Target, the auxiliary component of a Myxococcota ABC-type transport system involved in organic solvent resistance: MRIRPLFAAAVFALSSLTIAGSATADVAGAQAFVEKEHGKIRKLVDANAPDEAITQSIDGMVDYDELAHRTLGKPCPATVVNCKNHWDELSADQQKEVTGLLRKLVEKNYHKNLTKTREYDITYRGAKDQGENLSKVRTEAKSKVKPRDPAVQVDYLIMAQNGGSYKVVDIVTEGSSMTKNYYDQFHRMLTTAGQGYPYLVKKLNDKISQPANAKASK

Starting binder, a nanobody: QVQLVESGGGMVQPGGSLRLSCAASGFTFYKYYMAWVRRAPGKGPEWVSTIGFDNSNTYYADSVKGRFTISRDNAKNTLYLQMNSLKPEDTALYYCARDEPLGSFPSLDGLDYWGQGTQVTVSS

Modelled complex:
């Protein structure tokens, strides 16, 4: 039986300063960053650290500004034809608001999957240069309690920062990019008559407020 | 009164093909992501494939990638799953499901309406 948890939140932790002034991706550094952050998060979870401490570690490794940009077309996802840059059409207050809502959603997804992080072994499958300070770090999560289940592939898009640190800017679970998925949905909301930005905010708030185990399935 | 009605299941030998259909009604079909989920005998539900608002945005479980193709016809409110090179392991009840906006696919958590399913049996 396959369990398909969202690993996005389970693998985040503090960034490390590794390379000063690099304008290009350092794939070995990016992979080392992911490995180190998995270890830190695992230690916090195993020690039953307060939720606040774990959340702060996650928040330290994610570039939420870049995440918000990418979900709103700055830059456009590579596979979207005729993509529109919605980010630059938002006011400064709106940009701050949507960024904060995306942060809360990522934090919620991490906490939803906390207990599952103990049940998996992570295997690192290498990293590839993506250009423009970006590396894609490939991992597989293999269940310790259900070893016959297929591994879950989780890829991290890592941006090297000025000053030599690293941040996560996208997560790809089983081929599904979080930023592309959200771009597709936000674009539809922003370009549908009768919807627009207030509707987008409402849907984000609805999703954030939804209880973690609420199901409407029949 | 959301309704999702699957069809096209049946018995087929290993290596064969089937095409599943799902007729959708009671909601604005083109505004939703749609998914196929299967339940093999004695097992829980397993995500198979998801499609975005049109045919340019598709996702597949590794176990079916390269063999199955999800598609949709928004003018006919119909979702499809073309299944090729079928294996005995593909034997399951196949469900069509609707994905809530901002859902957590490939997770099952965002699937708010499911059909009653269509049986696919692959045996020699």
């Amino acid at each position: 039986m396959r369990i398909r948890p969202l690993f996005a939140a389970a693998v985040f932790a503090l960034s490390s300063l590794t390379i000063a002034g690099s304008a290009t991706a350092d794939v070995a550094g990016a992979q080392a960053f992911v490995e180190k952050e998995h270890g830190k998060i695992r230690k916090l979870v195993d020690a039953n650290a307060p939720d606040e401490a774990i959340t702060q570690s996650i928040d330290g490794m994610v570039d939420y500004d870049e995440l918000a940009h990418r979900t709103l077309g700055k830059p456009c996802p590579a596979t979207v034809v005729n993509c529109k840059n919605h980010w630059d059409e938002l006011s400064a207050d709106q940009q701050k608001e949507v960024t904060g809502l995306l942060r809360k959603l990522v934090e919620k997804n991490y906490h939803k999957n906390l207990t599952k992080t103990r049940e998996y072994d992570i295997t690192y499958r290498g990293a590839k240069d993506q250009g423009e300070n970006l590396s894609k770090v490939r991992t597989e999560a293999k269940s310790k309690v259900k070893p016959r289940d297929p591994a879950v592939q989780v890829d991290y898009l890592i941006m090297a920062q000025n000053g030599g640190s690293y941040k996560v800017v996208d997560i790809v679970t089983e081929g599904s990019s979080m930023t592309k998925n959200y771009y597709d949905q936000f674009h539809r909301m922003l370009t549908t008559a009768g919807q627009g930005y207030p509707y987008l905010v409402k849907k984000l708030n609805d999703k954030i407020s939804q209880p973690a185990n609420a199901k409407a399935s029949k | 009164q959301v309704q999702l009605v699957e069809s096209g299941g049946g018995m087929v030998q290993p290596g064969g093909s089937l095409r599943l259909s799902c007729a959708a009604s009671g909601f604005t079909f083109y505004k939703y992501y749609m998914a196929w989920v299967r339940r093999a005998p004695g097992k829980g539900p397993e995500w198979v494939s998801t499609i975005g608002f049109d045919n340019s945005n598709t996702y597949y479980a590794d176990s079916v990638k390269g063999r199955f193709t999800i598609s949709r016809d928004n003018a006919k409110n119909t979702l499809y799953l073309q299944m090729n090179s079928l294996k005995p392991e593909d034997t399951a009840l196949y469900y069509c499901a609707r994905d809530e906006p901002l859902g957590s696919f490939p997770s099952l958590d965002g699937l708010d309406y499911w059909g009653q399913g269509t049986q696919v049996t692959v045996s020699s």

The site centers on a target helix carrying Asn181, Asp184, Gln185 and Arg188, with neighboring helices and the loop around Ser176. No experiment stands behind these structures or binding outcomes; all are computed predictions.

Numbering is sequential along each chain and follows no antibody scheme. Residues belong to the binder unless marked as the target's. Each variant is built on and compared with the template, the best design so far.

## Variant 1

Q: Should I expect Lys31Trp in CDR1 with Pro106Ile in CDR3 to boost binding?

A: No, expect a decline. Lys31 only grazes target Gln195, while Pro106 rests against target Thr173 and Ser176. The variant cannot be placed reliably on the target, so contacts cannot say which mutation is responsible.

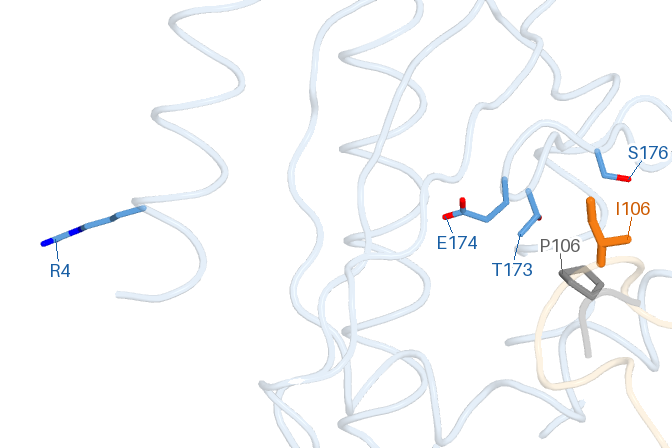
Pro106Ile near target Thr173, Glu174 and Ser176, with the old side chain gray, the new one orange and target residues blue. Only one of the repeated predictions is pictured each time, with dashes for its possible hydrogen bonds; only those that persist from model to model count as bonds in the text.

## Variant 2

Q: How would Phe105Tyr in CDR3 change the interaction with the target?

A: Its predicted strength stays about the same. Phe105 lies against target Ser176 and Asn181; tyrosine keeps the Asn181 contact in a shifted pose. Its added hydroxyl finds no evident partner, and the template stays.

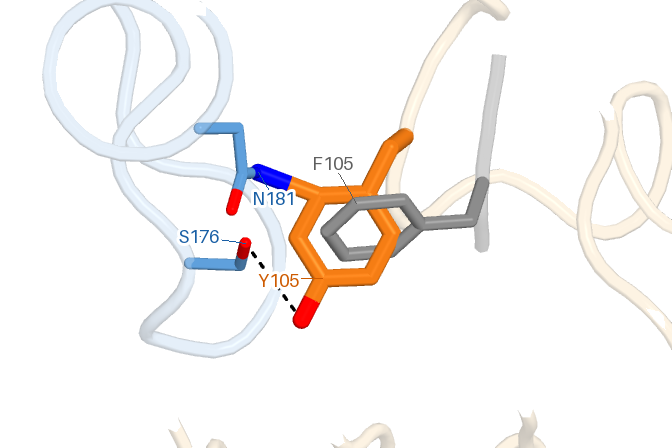
Phe105Tyr beside target Ser176 and Asn181.

## Variant 3

Q: Is the binder worse than the template after Ser104Phe in CDR3?

A: Yes, it is predicted to bind worse. Ser104 just brushes target Leu6 and Asn109. With phenylalanine no dependable pose emerges, perhaps because the ring needs more room than this arrangement allows.

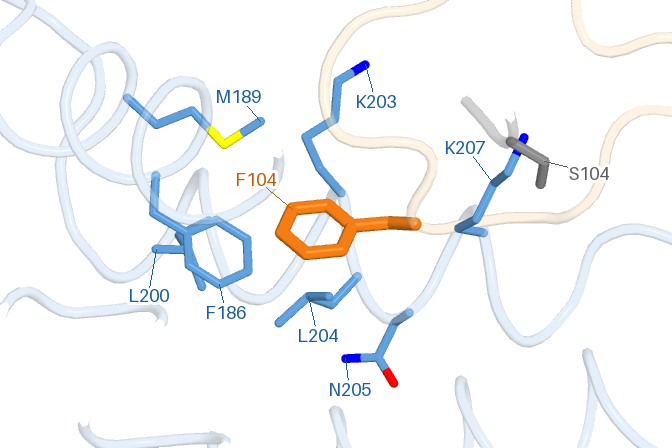
Ser104Phe laid onto the template's pose, with target Phe186, Met189, Lys203 and Leu204.

## Variant 4

Q: What happens to binding in the Gly110Asp variant?

A: It is predicted to go up sharply. Gly110 in CDR3 scarcely reaches target Lys215, whereas aspartate forms a salt bridge with target Lys207. Placing a carboxylate beside this positive charge probably explains the gain. This variant becomes the template.

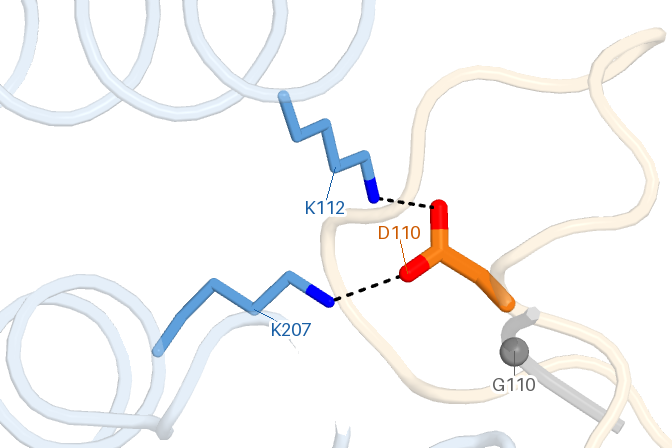
Gly110Asp with target Lys112 and Lys207.

## Variant 5

Q: Evaluate Lys31Asp in CDR1 with Asn57Ile in CDR2: better binder, worse binder, or equivalent?

A: A far better binder, by prediction. Lys31 has no steady partner, but Asp31 forms a salt bridge with target Arg188, which Tyr30 now engages too. Ile57 stays against target Asp184 while giving up asparagine's hydrogen bonds to target Lys180 and Asp184. Tyr59 loses its bonds to that pair, and Tyr33 gains one to target Asp184.

The charge reversal is a plausible cause, though this comparison cannot divide the credit. Both mutations enter the template.

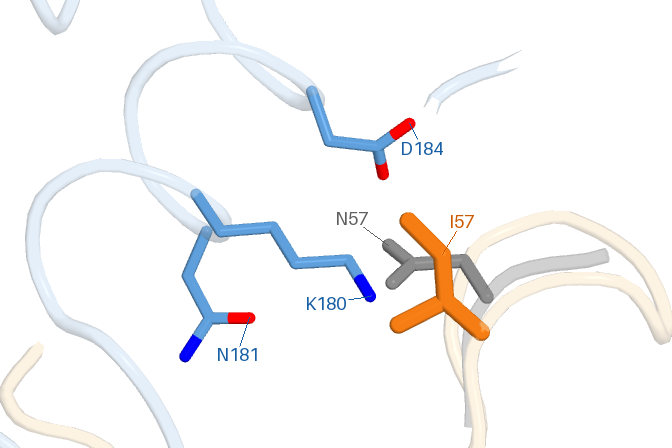
Asn57Ile beside target Lys180, Asn181 and Asp184.

## Variant 6

Q: Up, down, or flat: binding after Tyr59His in CDR2 with Gly103Arg in CDR3?

A: Predicted to go far down. His59 hydrogen-bonds to the backbone of target Gly175 but lacks tyrosine's bond and packing with target Asn181. Arg103 keeps glycine's backbone bond to target Tyr182, while neighboring Leu102 loses target Leu105 and Asn109. Either the shorter ring or the added bulk could be costly.

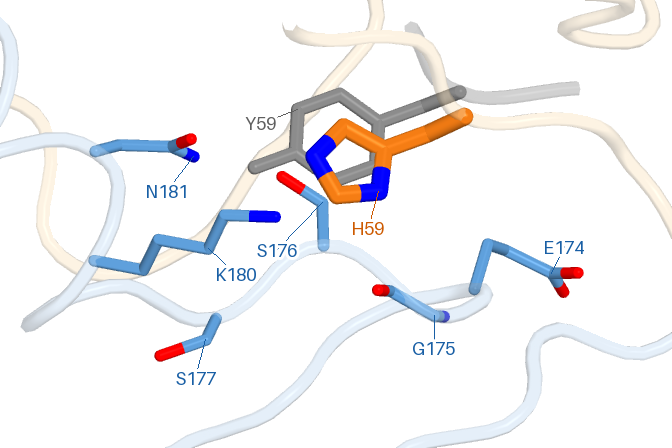
Tyr59His with target Gly175, Ser176 and Asn181.

## Variant 7

Q: Should I expect Tyr30Ser in CDR1 to boost binding?

A: No, expect little change. Serine loses the ring's contact with target Arg188 but preserves the backbone hydrogen bond to it, suggesting that the ring is dispensable. The template keeps Tyr30.

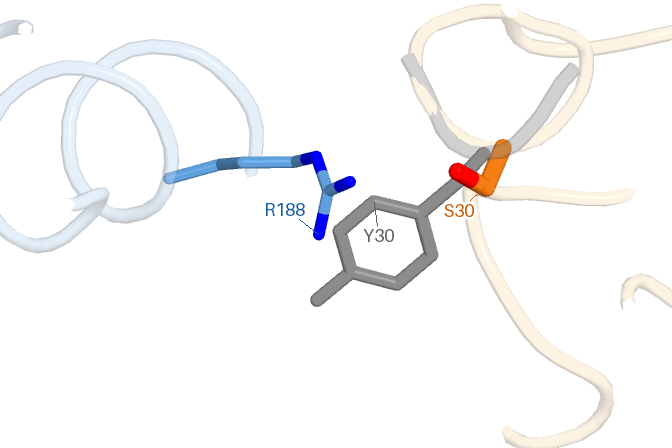
Tyr30Ser beside target Arg188.

## Variant 8

Q: How would Tyr33Asn in CDR1 with Ile57Asn in CDR2 change the interaction?

A: They are expected to weaken it. Tyr33 hydrogen-bonds to target Asp184 and lies across it and Gln185; the shorter asparagine only skims target Asn181 and Gln185. Asn57 touches target Asp184, as isoleucine does, without recovering its earlier hydrogen bonds. Losing the ring is a reasonable explanation, but the mutations are not separated.

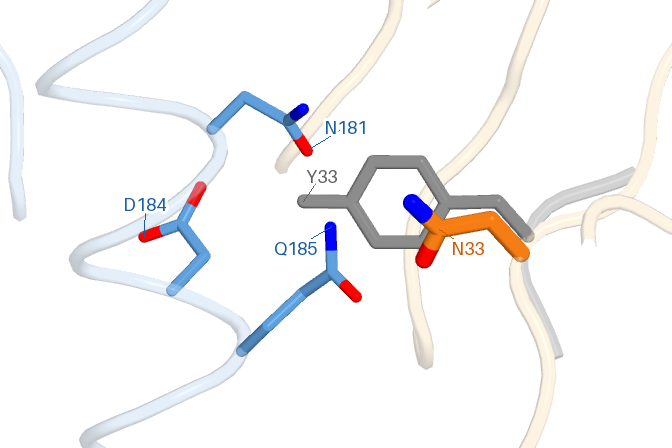
Tyr33Asn facing target Asn181, Asp184 and Gln185.

## Variant 9

Q: Is the binder worse than the template after Ser104Met and Tyr113Gln in CDR3?

A: Yes, its modelled binding is far worse. In this template Ser104 nestles against target Asn109 and Tyr110. Methionine reaches target Phe7, Val106, Met178 and Tyr182, but the pose shifts and Leu102 loses target Leu105 and Asn109. Position 113 has no steady contact either way. The new hydrophobic contacts may come at the expense of the loop's fit, although an indirect effect of Gln113 remains possible.

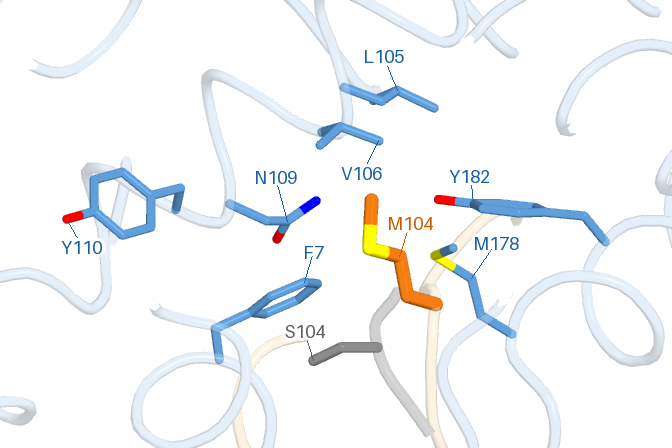
Ser104Met among target Phe7, Val106, Asn109, Met178 and Tyr182.

## Variant 10

Q: What happens to binding in the Leu102Ile variant?

A: It is expected to go down. Leu102 in CDR3 sits in a largely hydrophobic pocket of target Leu105, Phe186, Met189, Lys203, Leu204 and Lys207. Isoleucine picks up target Tyr182 but loses Leu105, Lys207 and a backbone bond to Asn109. The two side chains are equal in size, so branching nearer the backbone probably spoils the fit.

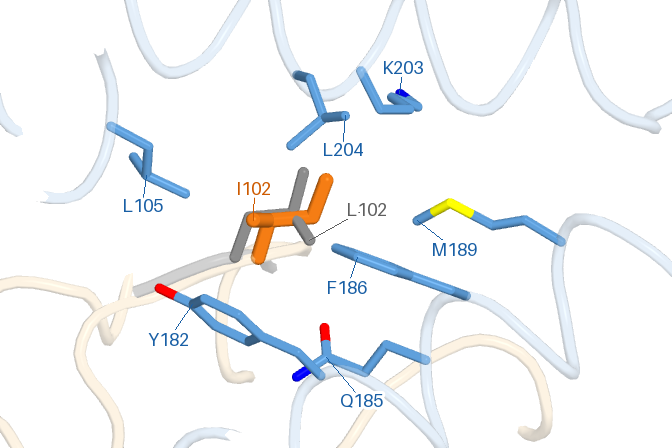
Leu102Ile among target Leu105, Tyr182, Phe186, Met189 and Leu204.

## Variant 11

Q: Evaluate Asp31Tyr in CDR1: better binder, worse binder, or equivalent?

A: A worse binder is expected. The salt bridge with target Arg188 disappears, and tyrosine offers only a glancing contact with target Gln195. This single mutation supports the idea that the charge pair matters.

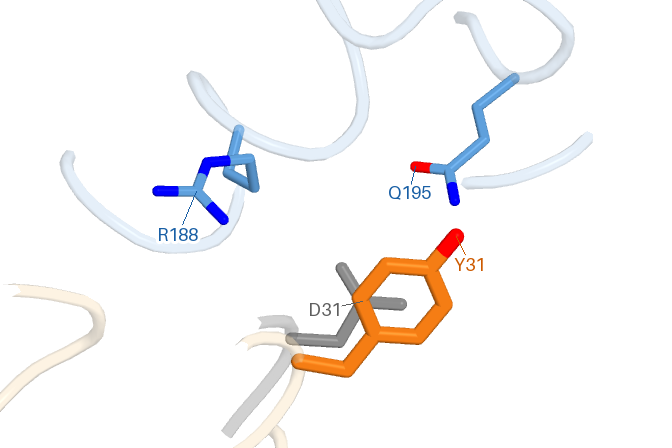
Asp31Tyr with target Arg188 and Gln195.

## Variant 12

Q: Up, down, or flat: binding after Glu100Pro in CDR3?

A: Down, as modelled. Glu100 makes a salt bridge with target Lys207 and a hydrogen bond to target Gln210. Proline makes neither and hardly reaches the lysine, while Tyr33 and Tyr59 also lose hydrogen bonds. Both the missing charge and proline's constrained backbone may contribute.

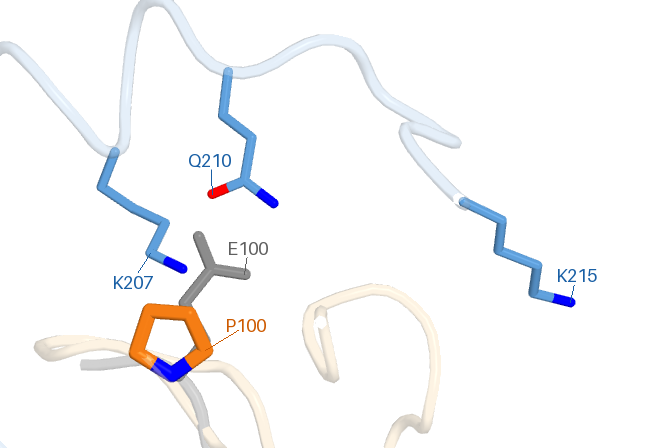
Glu100Pro near target Lys207, Gln210 and Lys215.

## Variant 13

Q: Should I expect Leu102Ala in CDR3 to boost binding?

A: No, expect a steep decline. Leucine fills the hydrophobic pocket while its backbone bonds to target Asn109 and Gln185. The alanine variant has no trustworthy pose to inspect, but a methyl group presumably leaves too much of the pocket empty.

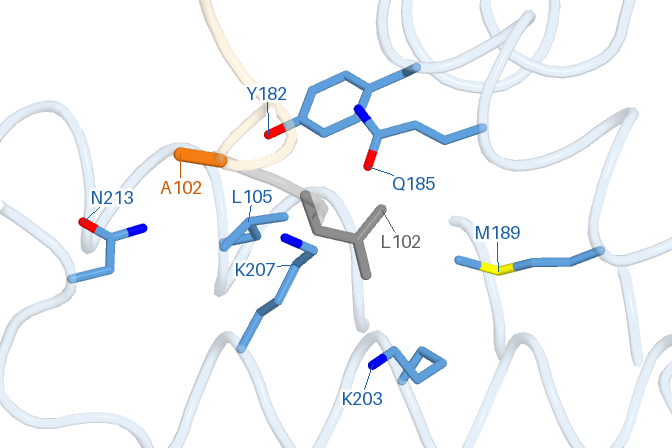
Leu102Ala with target Leu105, Gln185, Met189 and Lys203.

## Variant 14

Q: How would Gly103Tyr with Ser104Tyr in CDR3 change the interaction?

A: They are predicted to weaken it greatly. Position 103 trades its backbone bond to target Tyr182 for contact with target Lys207 and Lys215. Position 104 keeps target Asn109 but exchanges Tyr110 for Met178 and Tyr182. The binder shifts and Tyr59 loses target Asn181, suggesting that two rings cannot fit without unseating other contacts.

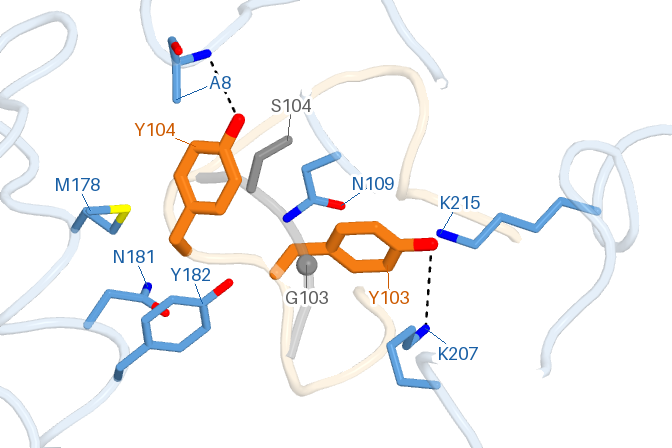
Gly103Tyr and Ser104Tyr with target Asn109, Met178, Tyr182, Lys207 and Lys215.

## Variant 15

Q: Is the binder worse than the template after Phe53Gln in CDR2 and Ser104His in CDR3?

A: Yes, its predicted binding is weaker. Phe53 spans target Asp184, Gln185 and Arg188, of which glutamine retains only Arg188. His104 keeps target Asn109 but loses Tyr110. The pose moves, breaking Asp31's salt bridge and Tyr33's hydrogen bond. Reduced packing at 53, extra bulk at 104, or both could be responsible.

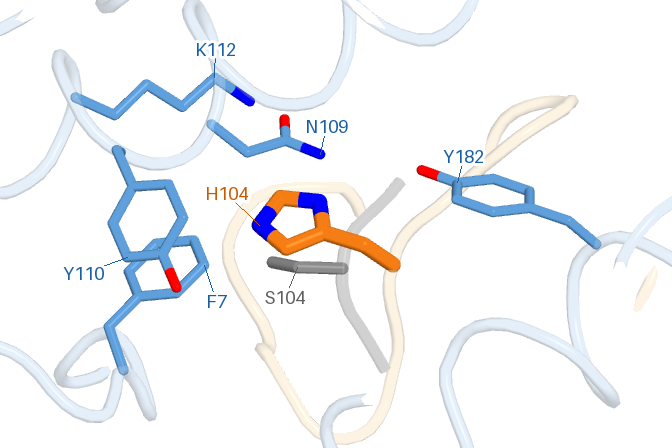
Ser104His near target Asn109, Tyr110 and Tyr182.

## Variant 16

Q: What happens to binding with Tyr33Ala in CDR1 and Gly103Tyr in CDR3?

A: It is expected to fall a long way. Ala33 loses tyrosine's hold on target Asp184 and Gln185. Tyr103 leans on target Asn181, and the backbone bond at this position moves from target Tyr182 to Gln185. In the altered pose, Tyr30 and Asp31 lose their bonds to target Arg188. Either mutation could drive the rearrangement.

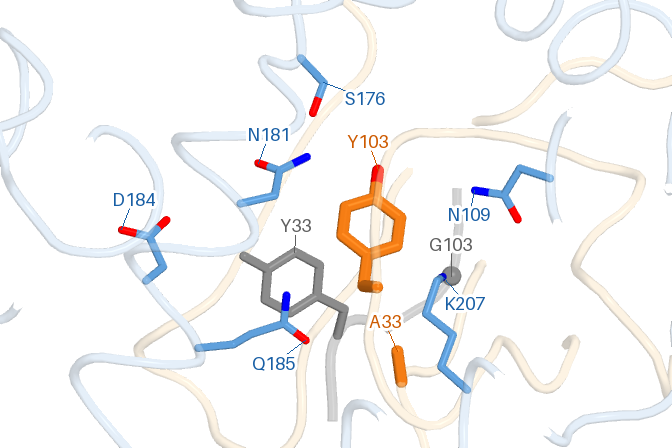
Tyr33Ala and Gly103Tyr with target Asn181, Asp184 and Gln185.

## Variant 17

Q: Evaluate Tyr33Val in CDR1: better binder, worse binder, or equivalent?

A: A far worse binder, as computed. Valine still touches target Gln185 but loses both the hydrogen bond and the packing with target Asp184. The pose shifts, and Tyr59, Glu100 and Leu102 lose contacts too. Tyrosine's reach and hydroxyl thus appear to help position the whole binder.

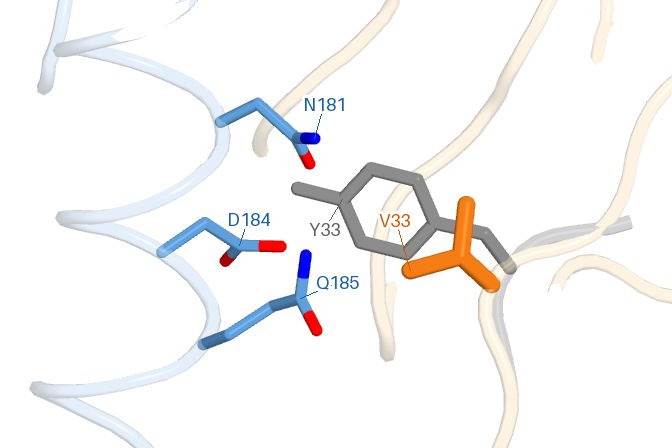
Tyr33Val facing target Asn181, Asp184 and Gln185.

## What the target wants

The best design is variant 5, which carries Lys31Asp, Asn57Ile and Gly110Asp and is predicted to bind far better than the start.

Its sequence: QVQLVESGGGMVQPGGSLRLSCAASGFTFYDYYMAWVRRAPGKGPEWVSTIGFDNSITYYADSVKGRFTISRDNAKNTLYLQMNSLKPEDTALYYCARDEPLGSFPSLDDLDYWGQGTQVTVSS

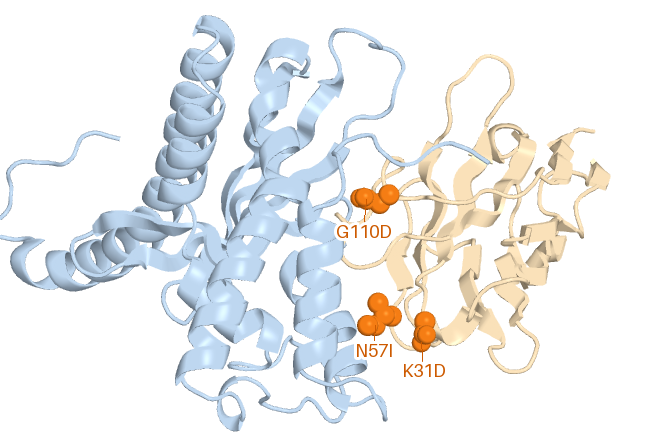
The final complex, with the target pale blue, the binder pale orange and the side chains of Lys31Asp, Asn57Ile and Gly110Asp as orange spheres.

The predictions favor acidic side chains opposite the target's basic ones: Asp31 for target Arg188, and Glu100 and Asp110 for target Lys207. Asp109 also pairs with target Lys112, though no variant tests it.

They favor leucine at 102 in the pocket around target Phe186, Met189 and Leu204, where even isoleucine falls short, and tyrosine at 33 against target Asp184 and Gln185. Keeping aromatic Phe53 and Tyr59 and small Gly103 and Ser104 also looks preferable, although of these only 104 is mutated alone. The separate contributions of Ile57 and Pro106 remain unresolved, while serine at 30 and tyrosine at 105 are tolerated.

The predictions argue against removing the salt bridges, shrinking 33 or 102, and adding bulk at 103 or 104, where new contacts tend to come with the loss of established ones.